Side chains at the interface of a minibinder and a winged helix protein

The starting design is a 92-residue minibinder that lays two helices against its target, a bacterial winged helix DNA-binding domain-containing protein. Every structure and every effect on binding described here is computed, not measured.

Target sequence: MSGLDPAIHAVTRLELCGLLAPVDHAEFSFLRERLKVSDSVLSKHAKALEQVDYLRIDKVTRNARQRTLLSLTPAGRHAFREHVAELRRLASIADASHEVAG

Starting binder: HRPMTPRERRLHRIYKGFIRDFLDDLRDFLAARARARARGMTEDERRAYARVGRLYRVGAYALYLLMLENGQTELARAFARRFRALVRRAAQ

Predicted complex (target, then binder):
């Protein structure tokens, strides 16, 4: 289906993708704090994106502590770019309508 | 006069699910913001919630326009009313 991607359009997921797009990965705790959501809310959205292969969840041990890292897959990066492109196209339509509306 | 095609009827069902997911996420956000307001927000928190609020407005408008493009005018208008009602209620 062309248009907006239902896996990404929920704003928490759109923001999560936006925070991950410029980096190779980020810690779960960092993303939670930046998104201002609970552990359970972030986990829900991360699992939803993982289920469609847009996001990967890696557990690593550093300094005797487990850390959870999130990253976008190549499919997720592509889907995010396409979703943003669709958002930009729709925003251009709104701008044009506003300018010509009498 | 145009009754919906079979394609448009399938899209109608898809957009109803889309709207449900979008508004559920919005409700979670509005509840979180309400809790933050009750305990007192720093300026940084206020700016962050404002930025996210703008994303909900942009996302709602994008979904509305996409529904119009795909012949779902009545559903788009119903969605817009529900969106505005939720946002207005949260401001009270």
């Amino acid at each position: 289906m062309s248009g907006l991607d239902p896996a990404i359009h929920a704003v928490t997921r759109l923001e999560l993708c936006g925070l991950l797009a410029p980096v190779d990965h980020a810690e779960f705790s960092f993303l939670r704090e930046r998104l201002k959501v609970s552990d359970s809310v972030l986990s829900k959205h991360a699992k939803a994106l993982e289920q469609v292969d847009y996001l990967r969840i890696d557990k690593v041990t550093r300094n005797a502590r487990q850390r959870t890292l999130l990253s976008l897959t190549p499919a997720g990066r592509h889907a995010f770019r396409e979703h943003v492109a669709e958002l930009r196209r729709l925003a251009s339509i709104a701008d044009a309508s506003h300018e010509v509306a009498g | 006069h145009r009754p919906m095609t079979p394609r448009e009827r399938r899209l109608h069902r898809i957009y109803k699910g889309f709207i449900r997911d979008f508004l559920d996420d919005l409700r979670d956000f509005l509840a979180a913001r309400a809790r933050a307001r009750a305990r007192g927000m720093t300026e940084d928190e206020r700016r962050a919630y404002a930025r996210v609020g703008r994303l909900y407005r942009v996302g709602a408008y994008a979904l509305y326009l996409l529904m119009l493009e795909n012949g779902q005018t009545e559903l788009a208008r119903a969605f817009a009313r529900r969106f505005r009602a939720l946002v207005r209620r949260a401001a009270q």

The binder's first helix runs along the target's N-terminal loop and reaches target Lys44. The second meets the same loop and the helix that follows it, and also covers target Leu90 and Ala94. Each mutant is made from the best design so far, the incumbent, and compared with it.

The first mutant is Asp25Ser/Ala48Glu. Binder Asp25 hydrogen-bonds to the backbone of target Val11 and Thr12 and to the Thr12 side chain, while Ala48 touches target Lys36. Predicted affinity falls, and no reliable pose emerges. Serine may be too short to keep those hydrogen bonds, but either mutation could be responsible.

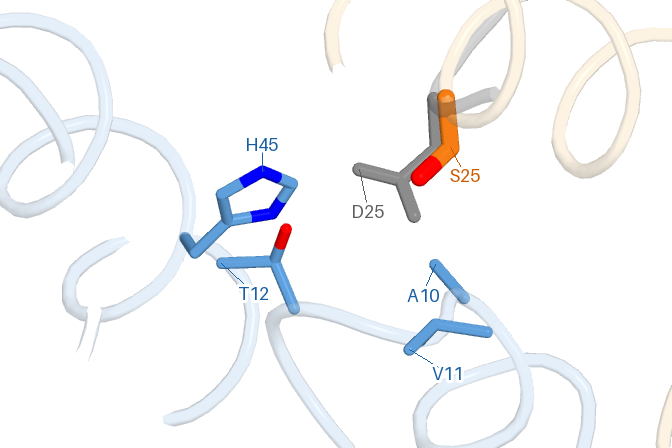
Asp25Ser on the starting pose near target Ala10, Val11, Thr12 and His45, with the old side chain gray, the new one orange and target residues blue. The close-ups each come from a single predicted structure, whose polar contacts are dashed; the text follows the consensus of the predictions, so the two can differ.

Leu66Ala shortens a second-helix residue that rests on target Gly3 and Leu4. The mutant is a far better predicted binder and becomes the incumbent. Alanine still touches Leu4, and binder Asp21 gains a salt bridge with target Arg13. The smaller side chain probably lets the binder settle more snugly against the loop.

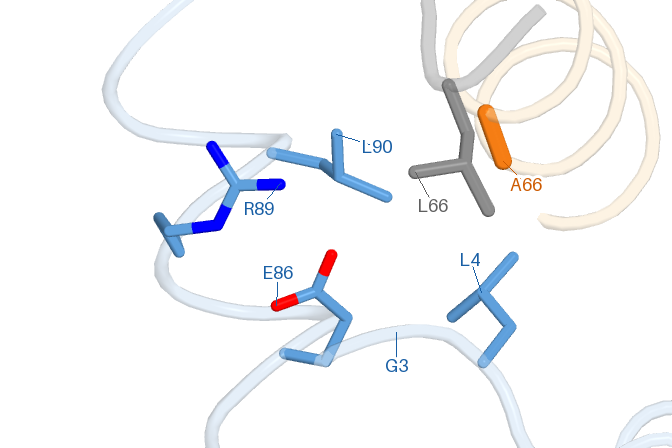
Leu66Ala with target Gly3, Leu4, Glu86, Arg89 and Leu90.

Phe22Leu replaces a first-helix ring that lies against target His9. It scores far below the incumbent, with no dependable placement. Leucine is also hydrophobic, so the ring's size or flat face seems to matter.

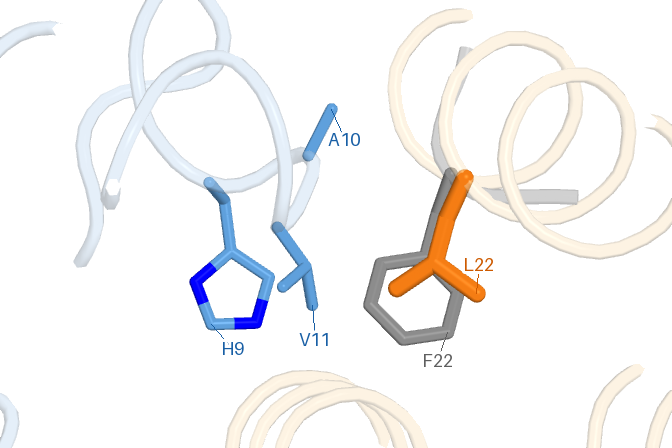
Phe22Leu on the incumbent's pose, beside target His9, Ala10 and Val11.

Phe22Pro puts proline at the same contact with target His9. Predicted affinity drops sharply, and the pose is uncertain. Besides removing the ring, proline lacks a backbone amide hydrogen and probably distorts the helix.

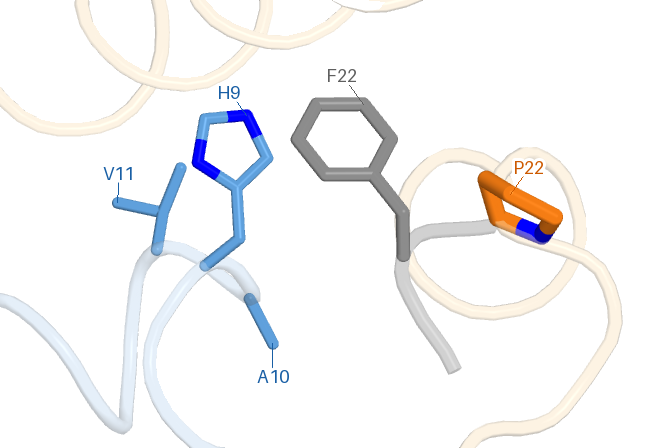
Phe22Pro on the incumbent's pose, beside target His9, Ala10 and Val11.

Asp28Phe/Ala62Phe alters both helices. Asp28 touches target Val41 and pairs with target Lys44, while Ala62 sits against target Leu90. By the model, this mutant is much less likely to bind, and it has no clear pose. A lost salt bridge, crowding near Leu90, or both could explain this.

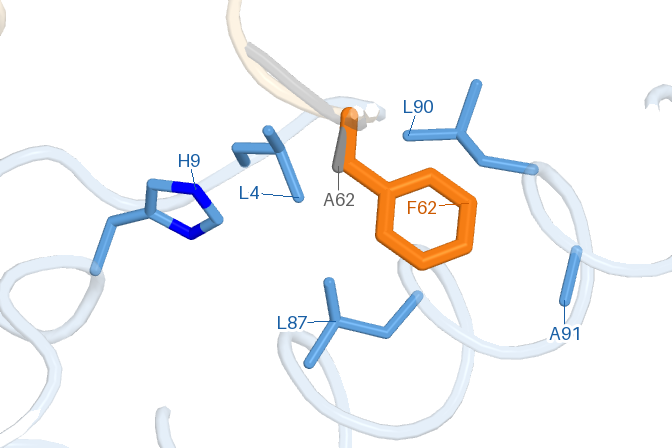
Ala62Phe on the incumbent's pose, among target Leu4, His9, Leu87 and Leu90.

Leu55Pro changes a residue midway along the second helix that covers target Val11 and Glu15. The result is a far poorer predicted binder that cannot be placed reliably. Proline likely gives up that packing and bends the helix too.

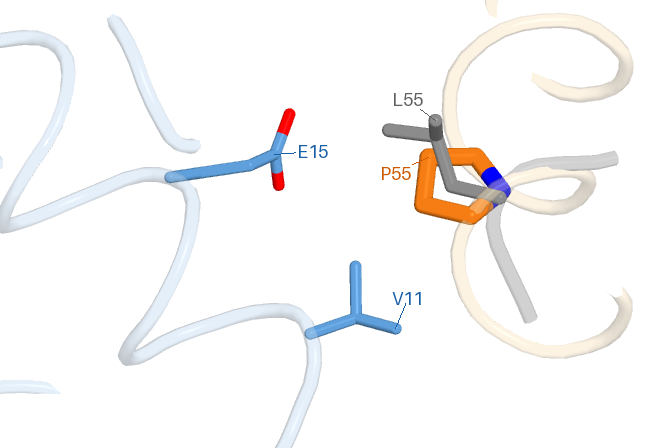
Leu55Pro on the incumbent's pose, facing target Val11 and Glu15.

In Leu63Ile/Ala66Arg, the outgoing leucine touches target His9 and the alanine touches target Leu4. Predicted affinity falls steeply, leaving no trustworthy pose. A bulky arginine may undo the close fit that alanine allows, although the beta-branched isoleucine could also contribute.

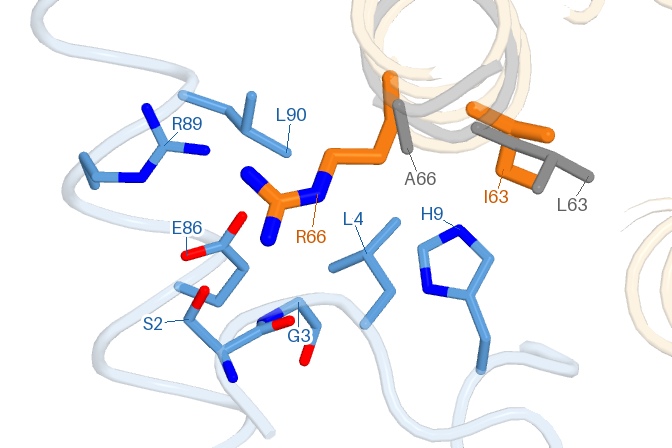
Leu63Ile/Ala66Arg on the incumbent's pose, near target Leu4, His9, Glu86 and Arg89.

Phe18Asp exchanges a first-helix ring that spans target Leu4, Asp5, Pro6 and His9 for a carboxylate. It scores far below the incumbent, and its position on the target is unresolved. Aspartate presumably loses the nonpolar packing and may repel target Asp5.

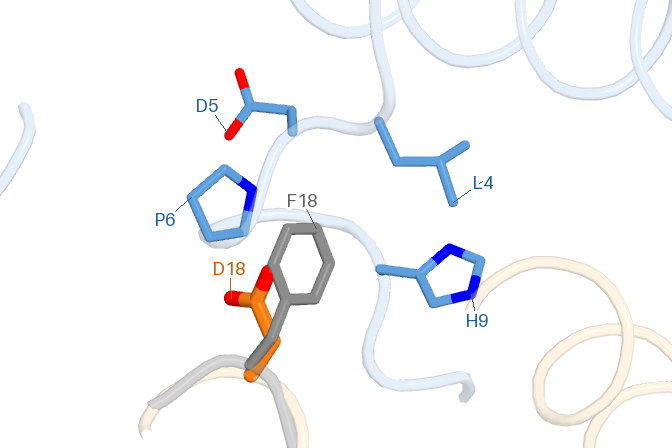
Phe18Asp on the incumbent's pose, with target Leu4, Asp5, Pro6 and His9.

Leu65Tyr enlarges a second-helix side chain that meets target Leu90. Binding becomes much less likely by the model, which finds no convincing arrangement. The rigid ring may not fit where leucine does.

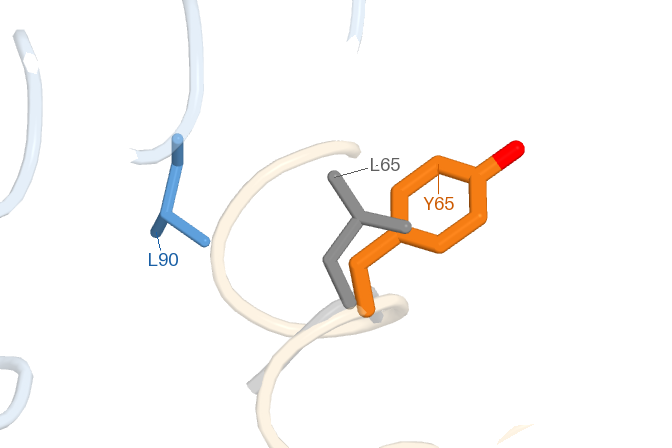
Leu65Tyr on the incumbent's pose, next to target Leu90.

Ala48His lies early in the second helix, where alanine only grazes target Lys36. Predicted affinity rises greatly, and this mutant, which retains Leu66Ala, is the new incumbent. Histidine rests against target Leu35 and Lys36 and hydrogen-bonds to the Leu35 backbone, while binder Asp44 gains a salt bridge with Lys36. The polar ring appears to span a gap and secure this edge of the interface.

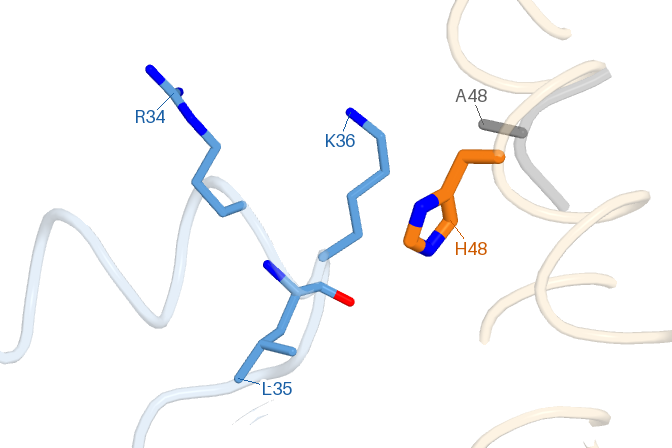
Ala48His with target Arg34, Leu35 and Lys36.

Leu11Ile reshapes a first-helix residue touching target Met1. Predicted affinity is about unchanged, and the incumbent stays. Isoleucine makes no lasting contact, which suggests that this packing at the target's tip is worth little.

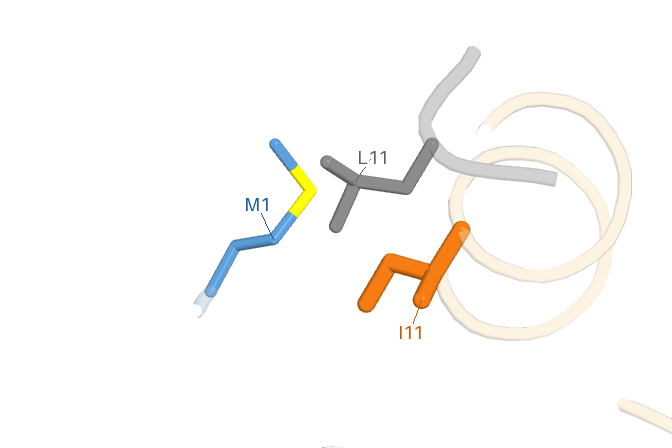
Leu11Ile near target Met1.

Tyr61Leu removes a second-helix ring that leans on target Ala94. The mutant scores about level with the incumbent and is not kept. Leucine still reaches Ala94, though binder Leu65 loses its contact with target Leu90. The ring and its hydroxyl seem dispensable.

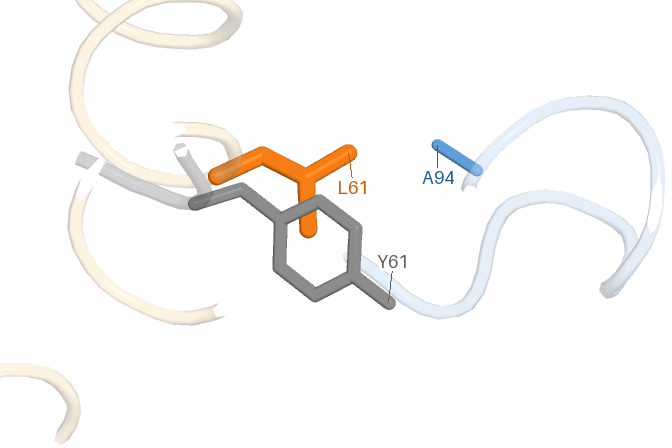
Tyr61Leu beside target Ala94.

Phe18Met/Asn70Asp changes the ring over target Leu4, Asp5, Pro6 and His9, along with a second-helix asparagine that has no stable partner on the target. It is a better predicted binder and takes over as incumbent. Met18 keeps those contacts except Asp5, while Asp70 touches target Met1 and hydrogen-bonds to the backbone of target Ser2. Binder Phe22 also reaches target Val11. A firmer hold on the N-terminus may help, as may methionine's flexibility, but their effects cannot be separated.

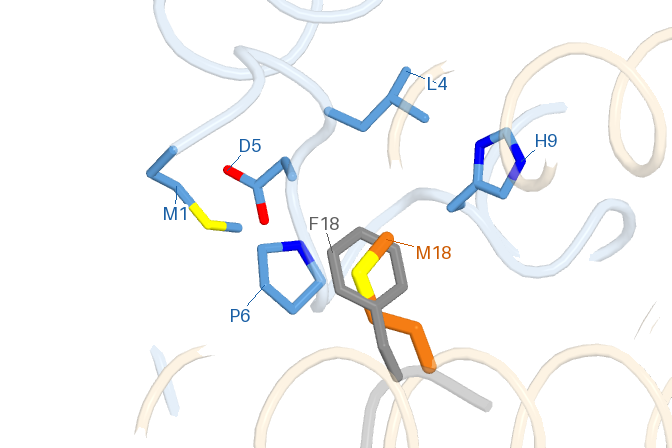
Phe18Met with target Met1, Leu4, Asp5, Pro6 and His9.

Met18Ile swaps out the methionine now lying on target Leu4, Pro6 and His9. By the model, the mutant is about as likely to bind, so methionine remains. Isoleucine holds Pro6 and His9 but loses Leu4. Taken with the aspartate result, this suggests that hydrophobic character matters more here than exact shape.

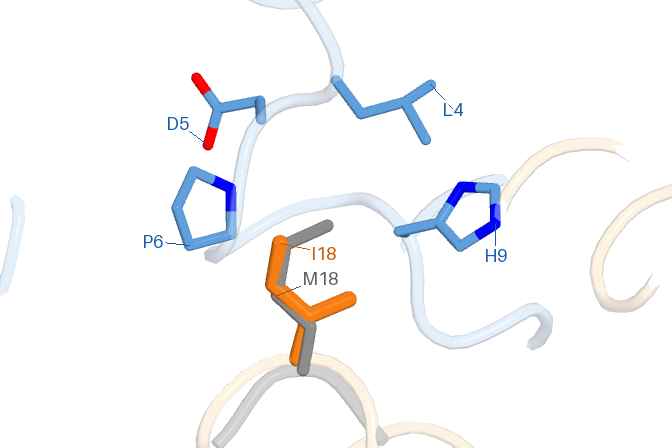
Met18Ile with target Leu4, Asp5, Pro6 and His9.

Gly59Leu adds a side chain where the second helix's backbone hydrogen-bonds to target His9. Predicted affinity hardly moves, and glycine is retained. Leucine preserves the bond and nestles among target His9, Val11, Leu14 and Leu87. The contacts do not explain why this extra packing brings no gain.

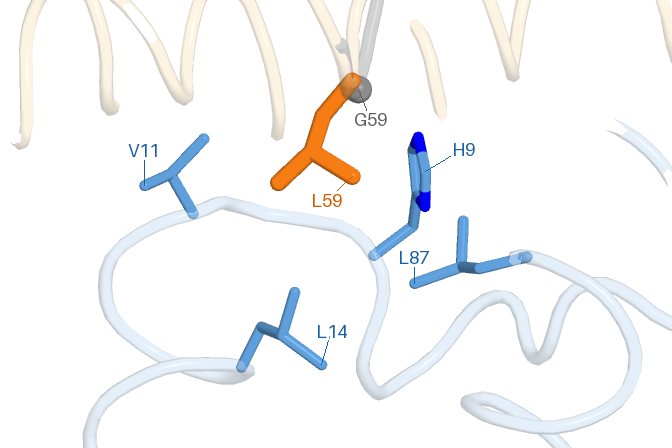
Gly59Leu among target His9, Val11, Leu14 and Leu87.

Asp21Ala removes the first-helix carboxylate paired with target Arg13. It is a comparable predicted binder, and the incumbent stands. Alanine only brushes target Ala10 and Arg13, so the salt bridge seems to add little, perhaps because water competes for both charges.

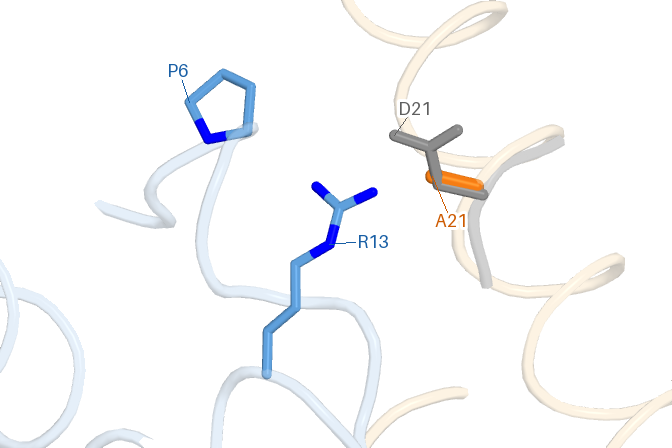
Asp21Ala near target Pro6 and Arg13.

The best design overall is Phe18Met/Ala48His/Leu66Ala/Asn70Asp, a far better predicted binder than the start.

Its sequence: HRPMTPRERRLHRIYKGMIRDFLDDLRDFLAARARARARGMTEDERRHYARVGRLYRVGAYALYLAMLEDGQTELARAFARRFRALVRRAAQ

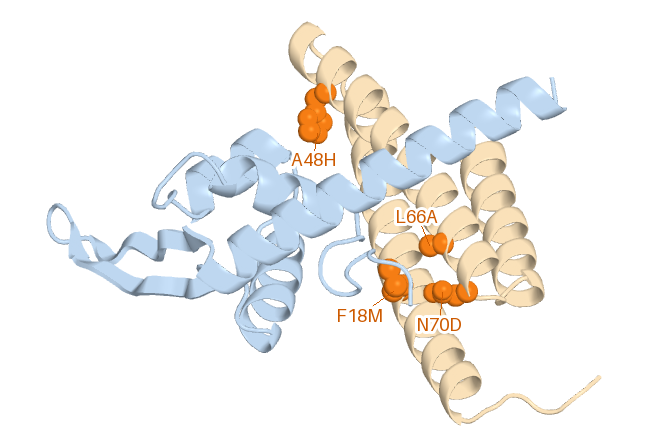
The final complex, with the target pale blue, the binder pale orange and the side chains that differ from the start as orange spheres.

The predictions favor a binder that fits closely around the target's N-terminal loop: phenylalanine at binder position 22 against target His9, a hydrophobic residue at 18 over target Pro6, and a small one at 66 beside target Leu4. At the edges, they favor histidine at 48 reaching the backbone of target Leu35, and possibly aspartate at 70, which is introduced only together with Met18. They also support keeping binder Leu55 on target Val11 and binder Leu65 near target Leu90. The case for binder Asp25, Asp28 and Ala62 is less certain, since it rests on double mutants.

Binder positions 11, 21, 59 and 61 accept the substitutions tried with little predicted effect, so gaining or losing a contact need not change the outcome. The predictions argue against proline within the contacting helices, a negative charge at 18, loss of the ring at 22, and added bulk at 65, 66 and perhaps 62.